Reviewing a nanobody against DnaJ-like subfamily C member 7

The target is DnaJ-like subfamily C member 7 from the legume family, Fabaceae, and the sequence may cover just one domain. The site is a largely helical surface that combines charged, polar and hydrophobic side chains.

Target sequence: MATIVHNMKAYCVGRELVEKLKKAIDRGNQAYKDGDLSKAEDFYTLGINSVPPSERPGCWIKPLLQCYSNRRTTRMGFGRIREALGDCLMAAALDP

Starting nanobody: EVQLVESGGGLVQAGGSLRLSCVASGITLSDNTLAWYRQPPGNERDWVATIFKSATEYADSVKGRFTVSRDNAKNTLYLQMNSLEPEDTATYYCWDDNNDIWGQGTLVTVSS

Predicted starting complex, target first:
């Protein structure tokens, strides 16, 4: 029983990455509500940068997509259309 | 050659404070995502804190006690550690995510 339960816990790859991403999203969202678009962008970027390019897919995919989506919205608020498009393309690559 | 060198570790009593430094050479840290990790004796490496520009984030176990910062003029990353507990005993490493390089580590021992 314990061995089976232990093996089933291994199915959720990237729990540490999920924590890092959710913290970044929460801080970025707060900065966005406060009107500090620069700080919001920095927090979403901190979250995105927490995921190594070679990391295998896992539980962290959804919050990573949220970081890209929120950064896109923030960048649109700055008028940085080219950078926002880049975020949209990265999100599309992760969730075709 | 790109290098990260940690310093400031040592023996401290519980409740005490230490400031760790991580000096970079061969790169400029100002735009990089930087982090502190720690490896307690006989255990896996754990994330401690991350900094990118003005954004900082901390593991729950150190939030409110530790502060990560950088001094771009000195090309140095810092970790201010307050209210230290024996569970904070570990080798502390700085990490540059952009270049995927680690420092050699500095040992912090917190005695009860």
């Amino acid at each position: 029983m314990a061995t089976i339960v232990h093996n089933m816990k291994a199915y959720c790859v990237g729990r540490e990455l999920v924590e890092k991403l959710k913290k970044a999203i929460d801080r970025g969202n707060q900065a966005y509500k406060d009107g500090d678009l620069s700080k919001a962008e920095d927090f979403y970027t901190l979250g995105i940068n927490s995921v190594p390019p070679s990391e295998r897919p896992g539980c962290w995919i959804k919050p990573l997509l949220q970081c890209y989506s929120n950064r896109r919205t923030t960048r649109m608020g700055f008028g940085r259309i080219r950078e926002a498009l880049g975020d949209c393309l990265m999100a599309a690559a992760l969730d075709p | 050659e790109v290098q990260l060198v940690e310093s400031g570790g040592g023996l401290v009593q519980a409740g005490g404070s230490l400031r760790l430094s991580c000096v970079a050479s061969g790169i400029t840290l100002s735009d990089n995502t930087l982090a502190w990790y720690r490896q307690p004796p006989g255990n896996e490496r754990d994330w401690v804190a991350t900094i990118f520009k003005s954004a900082t984030e901390y593991a729950d176990s150190v939030k409110g006690r530790f502060t990560v910062s950088r001094d771009n003029a000195k090309n140095t990353l810092y970790l201010q550690m307050n209210s230290l507990e024996p569970e904070d005993t570990a080798t502390y490493y700085c990490w540059d995510d952009n270049n995927d390089i680690w420092g050699q580590g500095t040992l912090v021992t917190v005695s009860s």

Residues are numbered sequentially along each chain, not by an antibody scheme. All structures and binding outcomes here are computed, not measured.

The starting binder, our first lead, meets the target mainly through CDR2, which lies across target D42, F43, T45 and L46 and reaches K23 and R27. Binder T33 in CDR1 touches target N49, while framework residues Y37, W47 and D60 meet target K20 and K23. Changes always refer to the binder.

The first design is S54K+A55F, both in CDR2. S54 hydrogen-bonds to target D42, and A55 sits against D42, F43 and L46. The pair probably leaves the binder holding the target far less tightly, as modelled. No reliable pose emerges. Lysine could in principle pair with D42, but a phenyl ring may not fit where a methyl group sat.

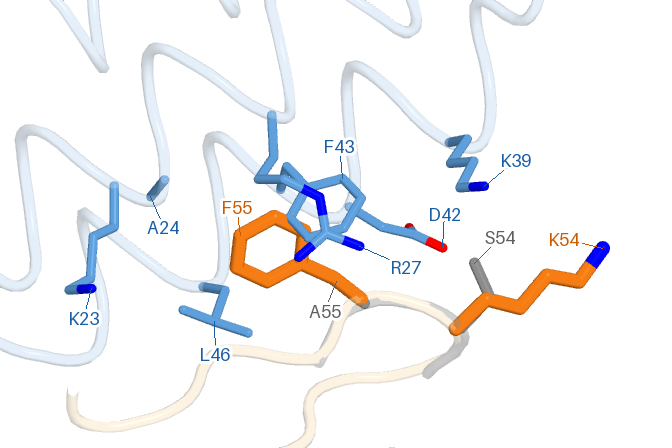
S54K+A55F overlaid on the earlier pose near target D42, F43 and L46, with old side chains gray, new ones orange and target residues blue. Throughout, dashed lines are the polar contacts of just the one model drawn; the discussion ignores those that don't recur across predictions.

Next comes K53Y+T56E. Binder K53 rests on target D42, and T56 hydrogen-bonds to R27 through its backbone. Were the binder to take on both, the predicted result would be a large loss of binding. Its placement becomes uncertain. Removing a positive charge beside the acidic D42 may cost more than a glutamate near R27 can return.

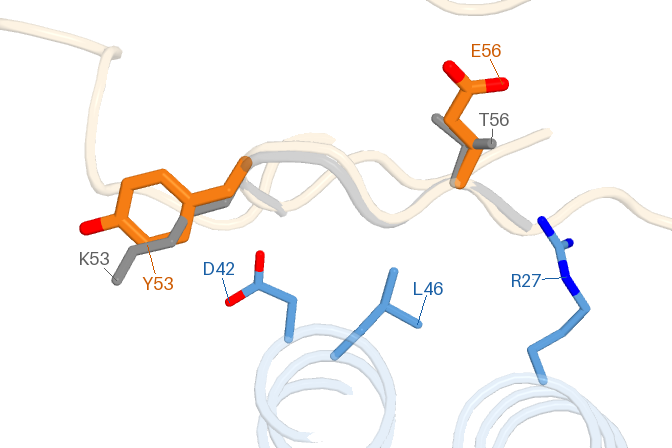
K53Y+T56E overlaid on the earlier pose near target R27, D42 and L46.

F52L+E57F alters two CDR2 contacts. F52 lies across target D42, T45 and L46, while E57 leans on K23 and forms a salt bridge with R27. By the model's reckoning, this variant is a much weaker binder than the current lead. It has no dependable pose. Leucine may cover the helix less well than a flat ring, though the change at 57 could also be responsible.

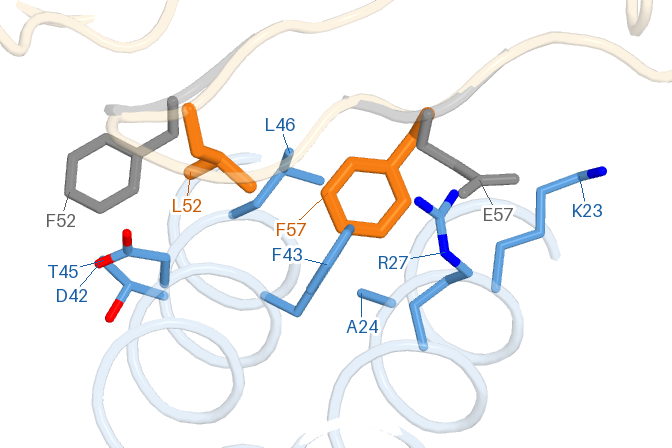
F52L+E57F overlaid on the earlier pose near target K23, R27, D42, T45 and L46.

In T50R+S54E, the residues replaced are a threonine touching target L46 and the serine bonded to D42. The prediction is that these changes probably leave binding far weaker. The model cannot settle on a complex. Arginine brings a long, charged chain to a hydrophobic contact, and glutamate puts acid beside acid, so either could be at fault.

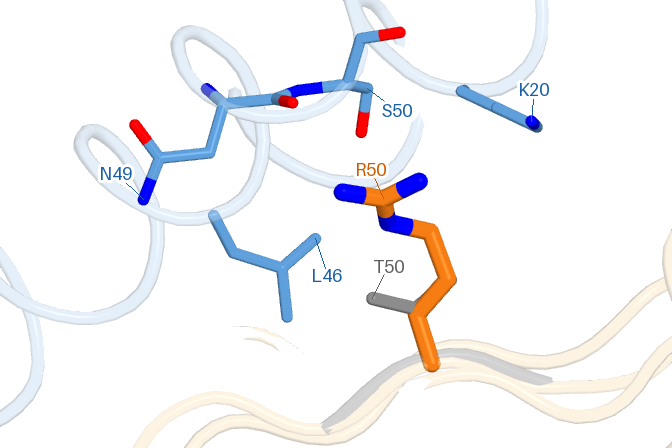
T50R overlaid on the earlier pose near target K20, L46, N49 and S50.

T33Q+F52R replaces the CDR1 threonine that touches and hydrogen-bonds to target N49, along with the ring over D42, T45 and L46. With this pair, the expected result would be a steep drop in binding. No trustworthy pose is found. Arginine might reach D42, but it is probably a poor cover for L46, and glutamine may be too long for position 33.

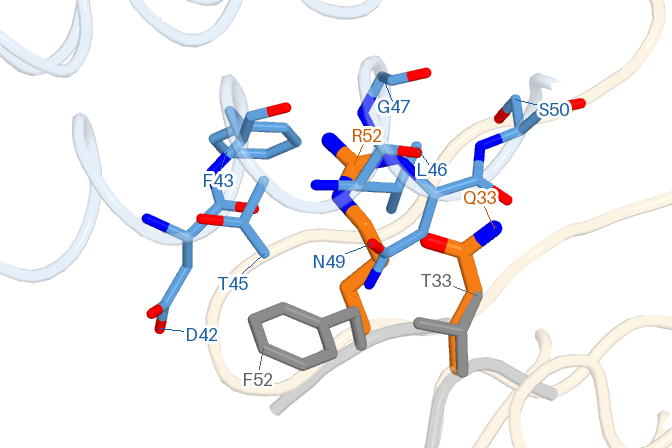
T33Q+F52R overlaid on the earlier pose near target D42, T45, L46 and N49.

T33V+D97S changes two residues near target N49: T33, which hydrogen-bonds to it, and D97 in CDR3, which only grazes it. The model rates this variant a stronger binder, and it becomes the current lead. V33 gives up the hydrogen bond but lies against T45 and N49, and S97 also meets N49. Binder W95 gains target S50 and P52, and binder D100 gains P53, while the S54 bond to D42 and the A55 contact with L46 disappear. Valine keeps threonine's shape and serine sheds a charge, which together may let CDR3 settle closer.

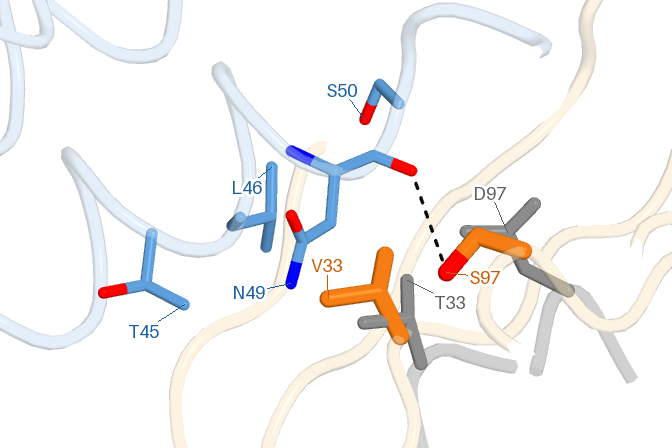
T33V+D97S with target T45, L46, N49 and S50.

On that background, I51W+F52W puts two tryptophans into CDR2. I51 only brushes target L46, whereas F52 spans D42, T45 and L46. The computed binder probably grips the target much less tightly. Its position is unresolved. Two bulky indoles side by side may distort the loop or hold it off the helix.

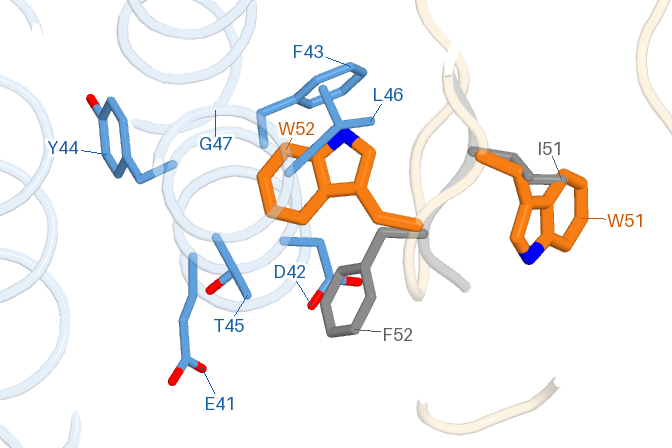
I51W+F52W overlaid on the earlier pose near target D42, T45 and L46.

F52M+S97N exchanges the same ring and the serine now resting on target N49. Were both adopted, predicted binding would fall sharply. No credible pose remains. Methionine is hydrophobic but lacks a rigid flat face, and asparagine at 97 has much the shape of the original aspartate, so both are plausible causes.

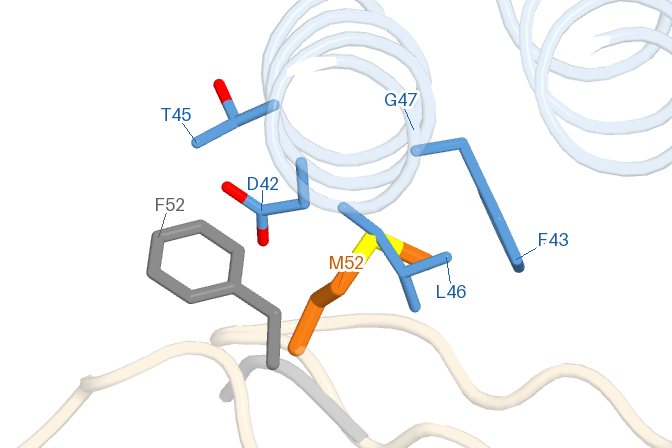
F52M overlaid on the earlier pose near target D42, T45 and L46.

T50Q+K53Y changes the threonine on target L46 and the lysine on D42. By the model's estimate, the variant binds far more weakly than the current lead. It cannot be placed with confidence. This is the second poor showing for both Y53 and a longer polar residue at 50, although neither appears alone.

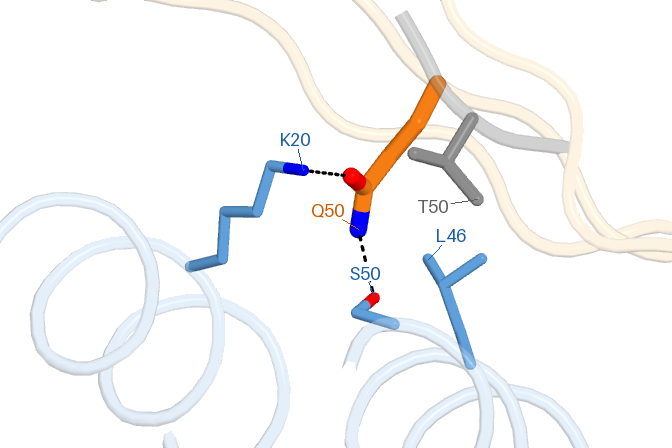
T50Q with target K20, L46 and S50.

F52Y+S54G adds a hydroxyl to the ring over target D42, T45 and L46, and removes a serine side chain that no longer has a steady partner. Modelled binding is probably far weaker for it. Y52 keeps all three contacts, G54 just reaches D42, and binder S97 no longer packs against N49. These small differences do not explain so large a drop. The hydroxyl may be awkward to bury, or glycine may loosen the loop.

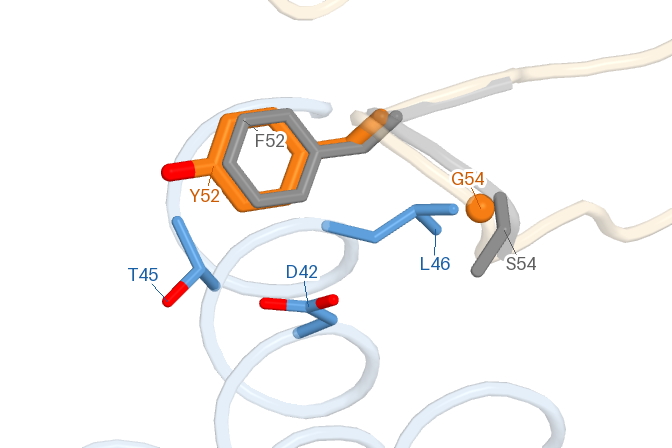
F52Y+S54G with target D42, T45 and L46.

T56I+E57L makes the far end of CDR2 more hydrophobic. T56 has its backbone bond to target R27, and in the current lead E57 lies along K23 and forms salt bridges with both K23 and R27. Were the binder to take these on, the predicted result would be improved binding, so both are carried forward. I56 keeps the backbone bond. L57 gives up the salt bridges but nestles among K23, A24, R27, F43 and L46, while binder W95 and S97 lose their packing on S50 and N49 respectively. The likely explanation is that leucine fills a hydrophobic hollow lined partly by the carbon stems of the basic residues, which is worth more than exposed ion pairs. I56 may contribute too.

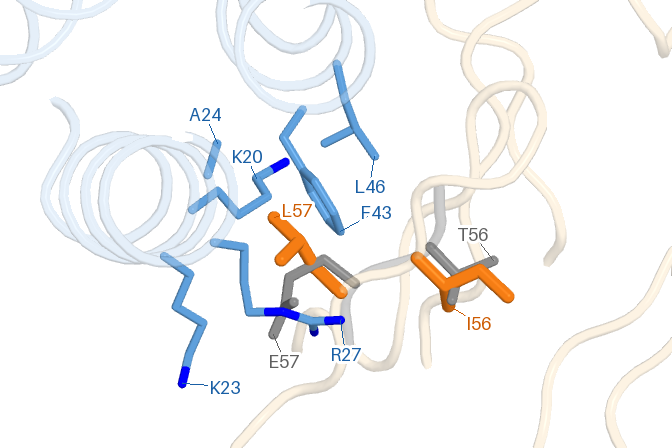
T56I+E57L with target K23, A24, R27, F43 and L46.

Y58Q+S97T changes a CDR2 tyrosine that only skims target K23 and a serine that now hydrogen-bonds to the backbone of N49. In the model's view, this variant is about as good a binder as the current lead, which stays in place. Q58 skims K23 just as lightly, and T97 keeps the bond. Threonine preserves the hydroxyl, and the ring at 58 seems to contribute little.

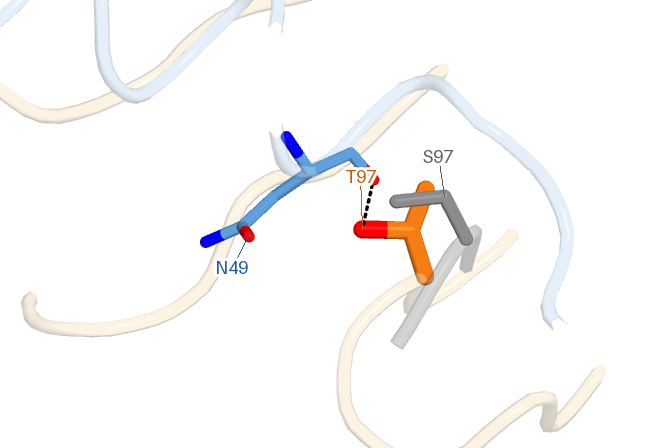
S97T with target N49.

K53R+N99S swaps the lysine resting on target D42 and a CDR3 asparagine with no steady partner. The pair probably leaves the binder holding the target more tightly, by prediction, and this design becomes the current lead. R53 keeps the contact with D42 and adds a salt bridge, while S99 still has no regular contact. Binder W95 regains S50, and S97 loses its bond to N49. Arginine's forked tip suits a carboxylate, making the bridge the visible explanation, though an indirect effect of S99 is possible.

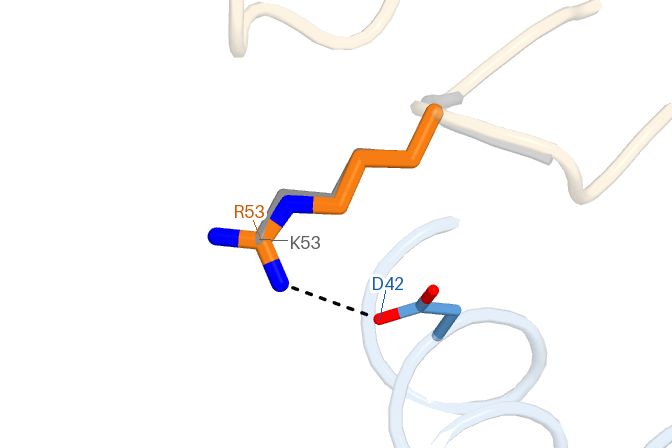
K53R with target D42.

A55M+S97P replaces the alanine against target D42 and F43 and a serine now in only faint contact with N49. Taking on both would be expected to weaken binding greatly. M55 reaches L46 as well as D42 and F43, and P97 presses on N49, but binder L57 loses F43. Methionine may crowd leucine out of part of its hollow, or proline may constrain CDR3 unfavorably.

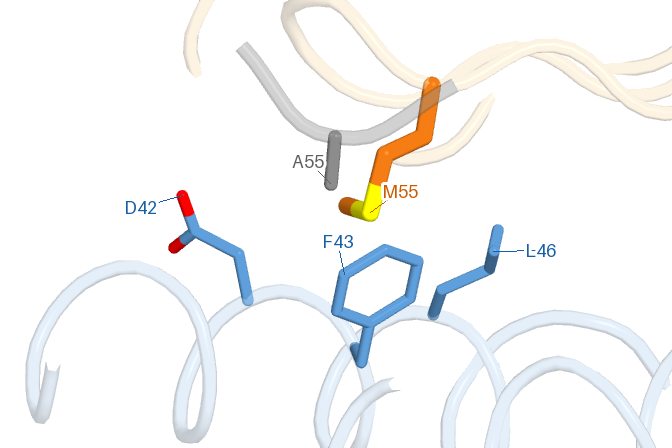
A55M+S97P with target D42, F43 and L46.

V33I+F52N enlarges the valine on target N49 and makes the residue over D42, T45 and L46 small and polar. The model reckons this variant a far weaker binder than the current lead. No convincing pose results. Asparagine probably leaves L46 poorly covered, and the effect of isoleucine cannot be read separately.

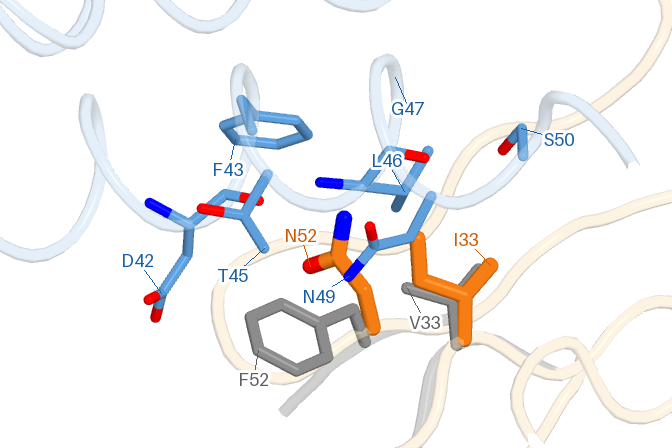
V33I+F52N overlaid on the earlier pose near target D42, T45, L46 and N49.

V33S+F52L shrinks both of those side chains, the valine on target N49 and the ring across D42, T45 and L46. Predicted binding is probably much weaker. The binder again has no well-defined placement. Leucine at 52 has now fared badly with two different partners, suggesting that hydrophobicity alone is not enough there.

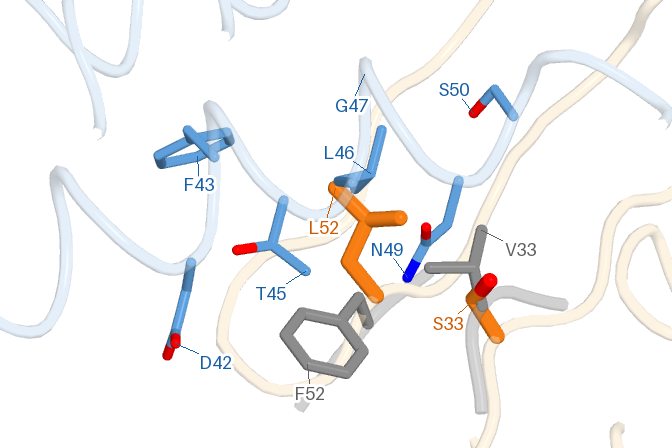
V33S+F52L overlaid on the earlier pose near target D42, T45, L46 and N49.

The best design overall carries T33V+K53R+T56I+E57L+D97S+N99S. It is predicted to bind far better than the start, with a confidently modelled interface.

Final nanobody: EVQLVESGGGLVQAGGSLRLSCVASGITLSDNVLAWYRQPPGNERDWVATIFRSAILYADSVKGRFTVSRDNAKNTLYLQMNSLEPEDTATYYCWDSNSDIWGQGTLVTVSS

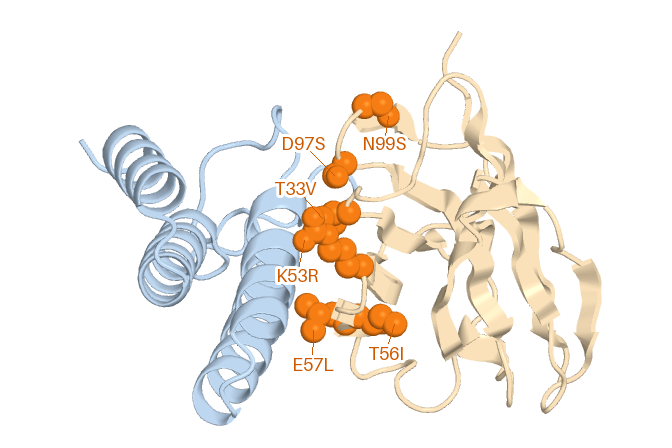
The whole final complex, with the target pale blue, the binder pale orange and side chains that differ from the start as orange spheres.

The predictions favor a binder that covers the hydrophobic patch around target F43 and L46 and pairs charges at its rim. In CDR2, that means phenylalanine at 52 across D42, T45 and L46, arginine at 53 for D42, and leucine at 57 among K23, A24, R27, F43 and L46, with the small T50 and A55 alongside. Near target N49, they favor valine at binder 33 and serine or threonine at 97, with W95 and D100 extending the contact to target S50, P52 and P53. The framework holds the other end: Y37 hydrogen-bonds to target K20, W47 lies against E16, K20 and K23, and D60 pairs with K23, despite sitting near the like-charged E19.

The predictions argue against replacing F52, since every design that does so fares much worse, even with tyrosine. They also disfavor designs with larger residues at 50 or 55, tyrosine at 53, or lysine, glutamate or glycine at 54. Every change here comes with a partner, so these preferences for individual positions remain inferences.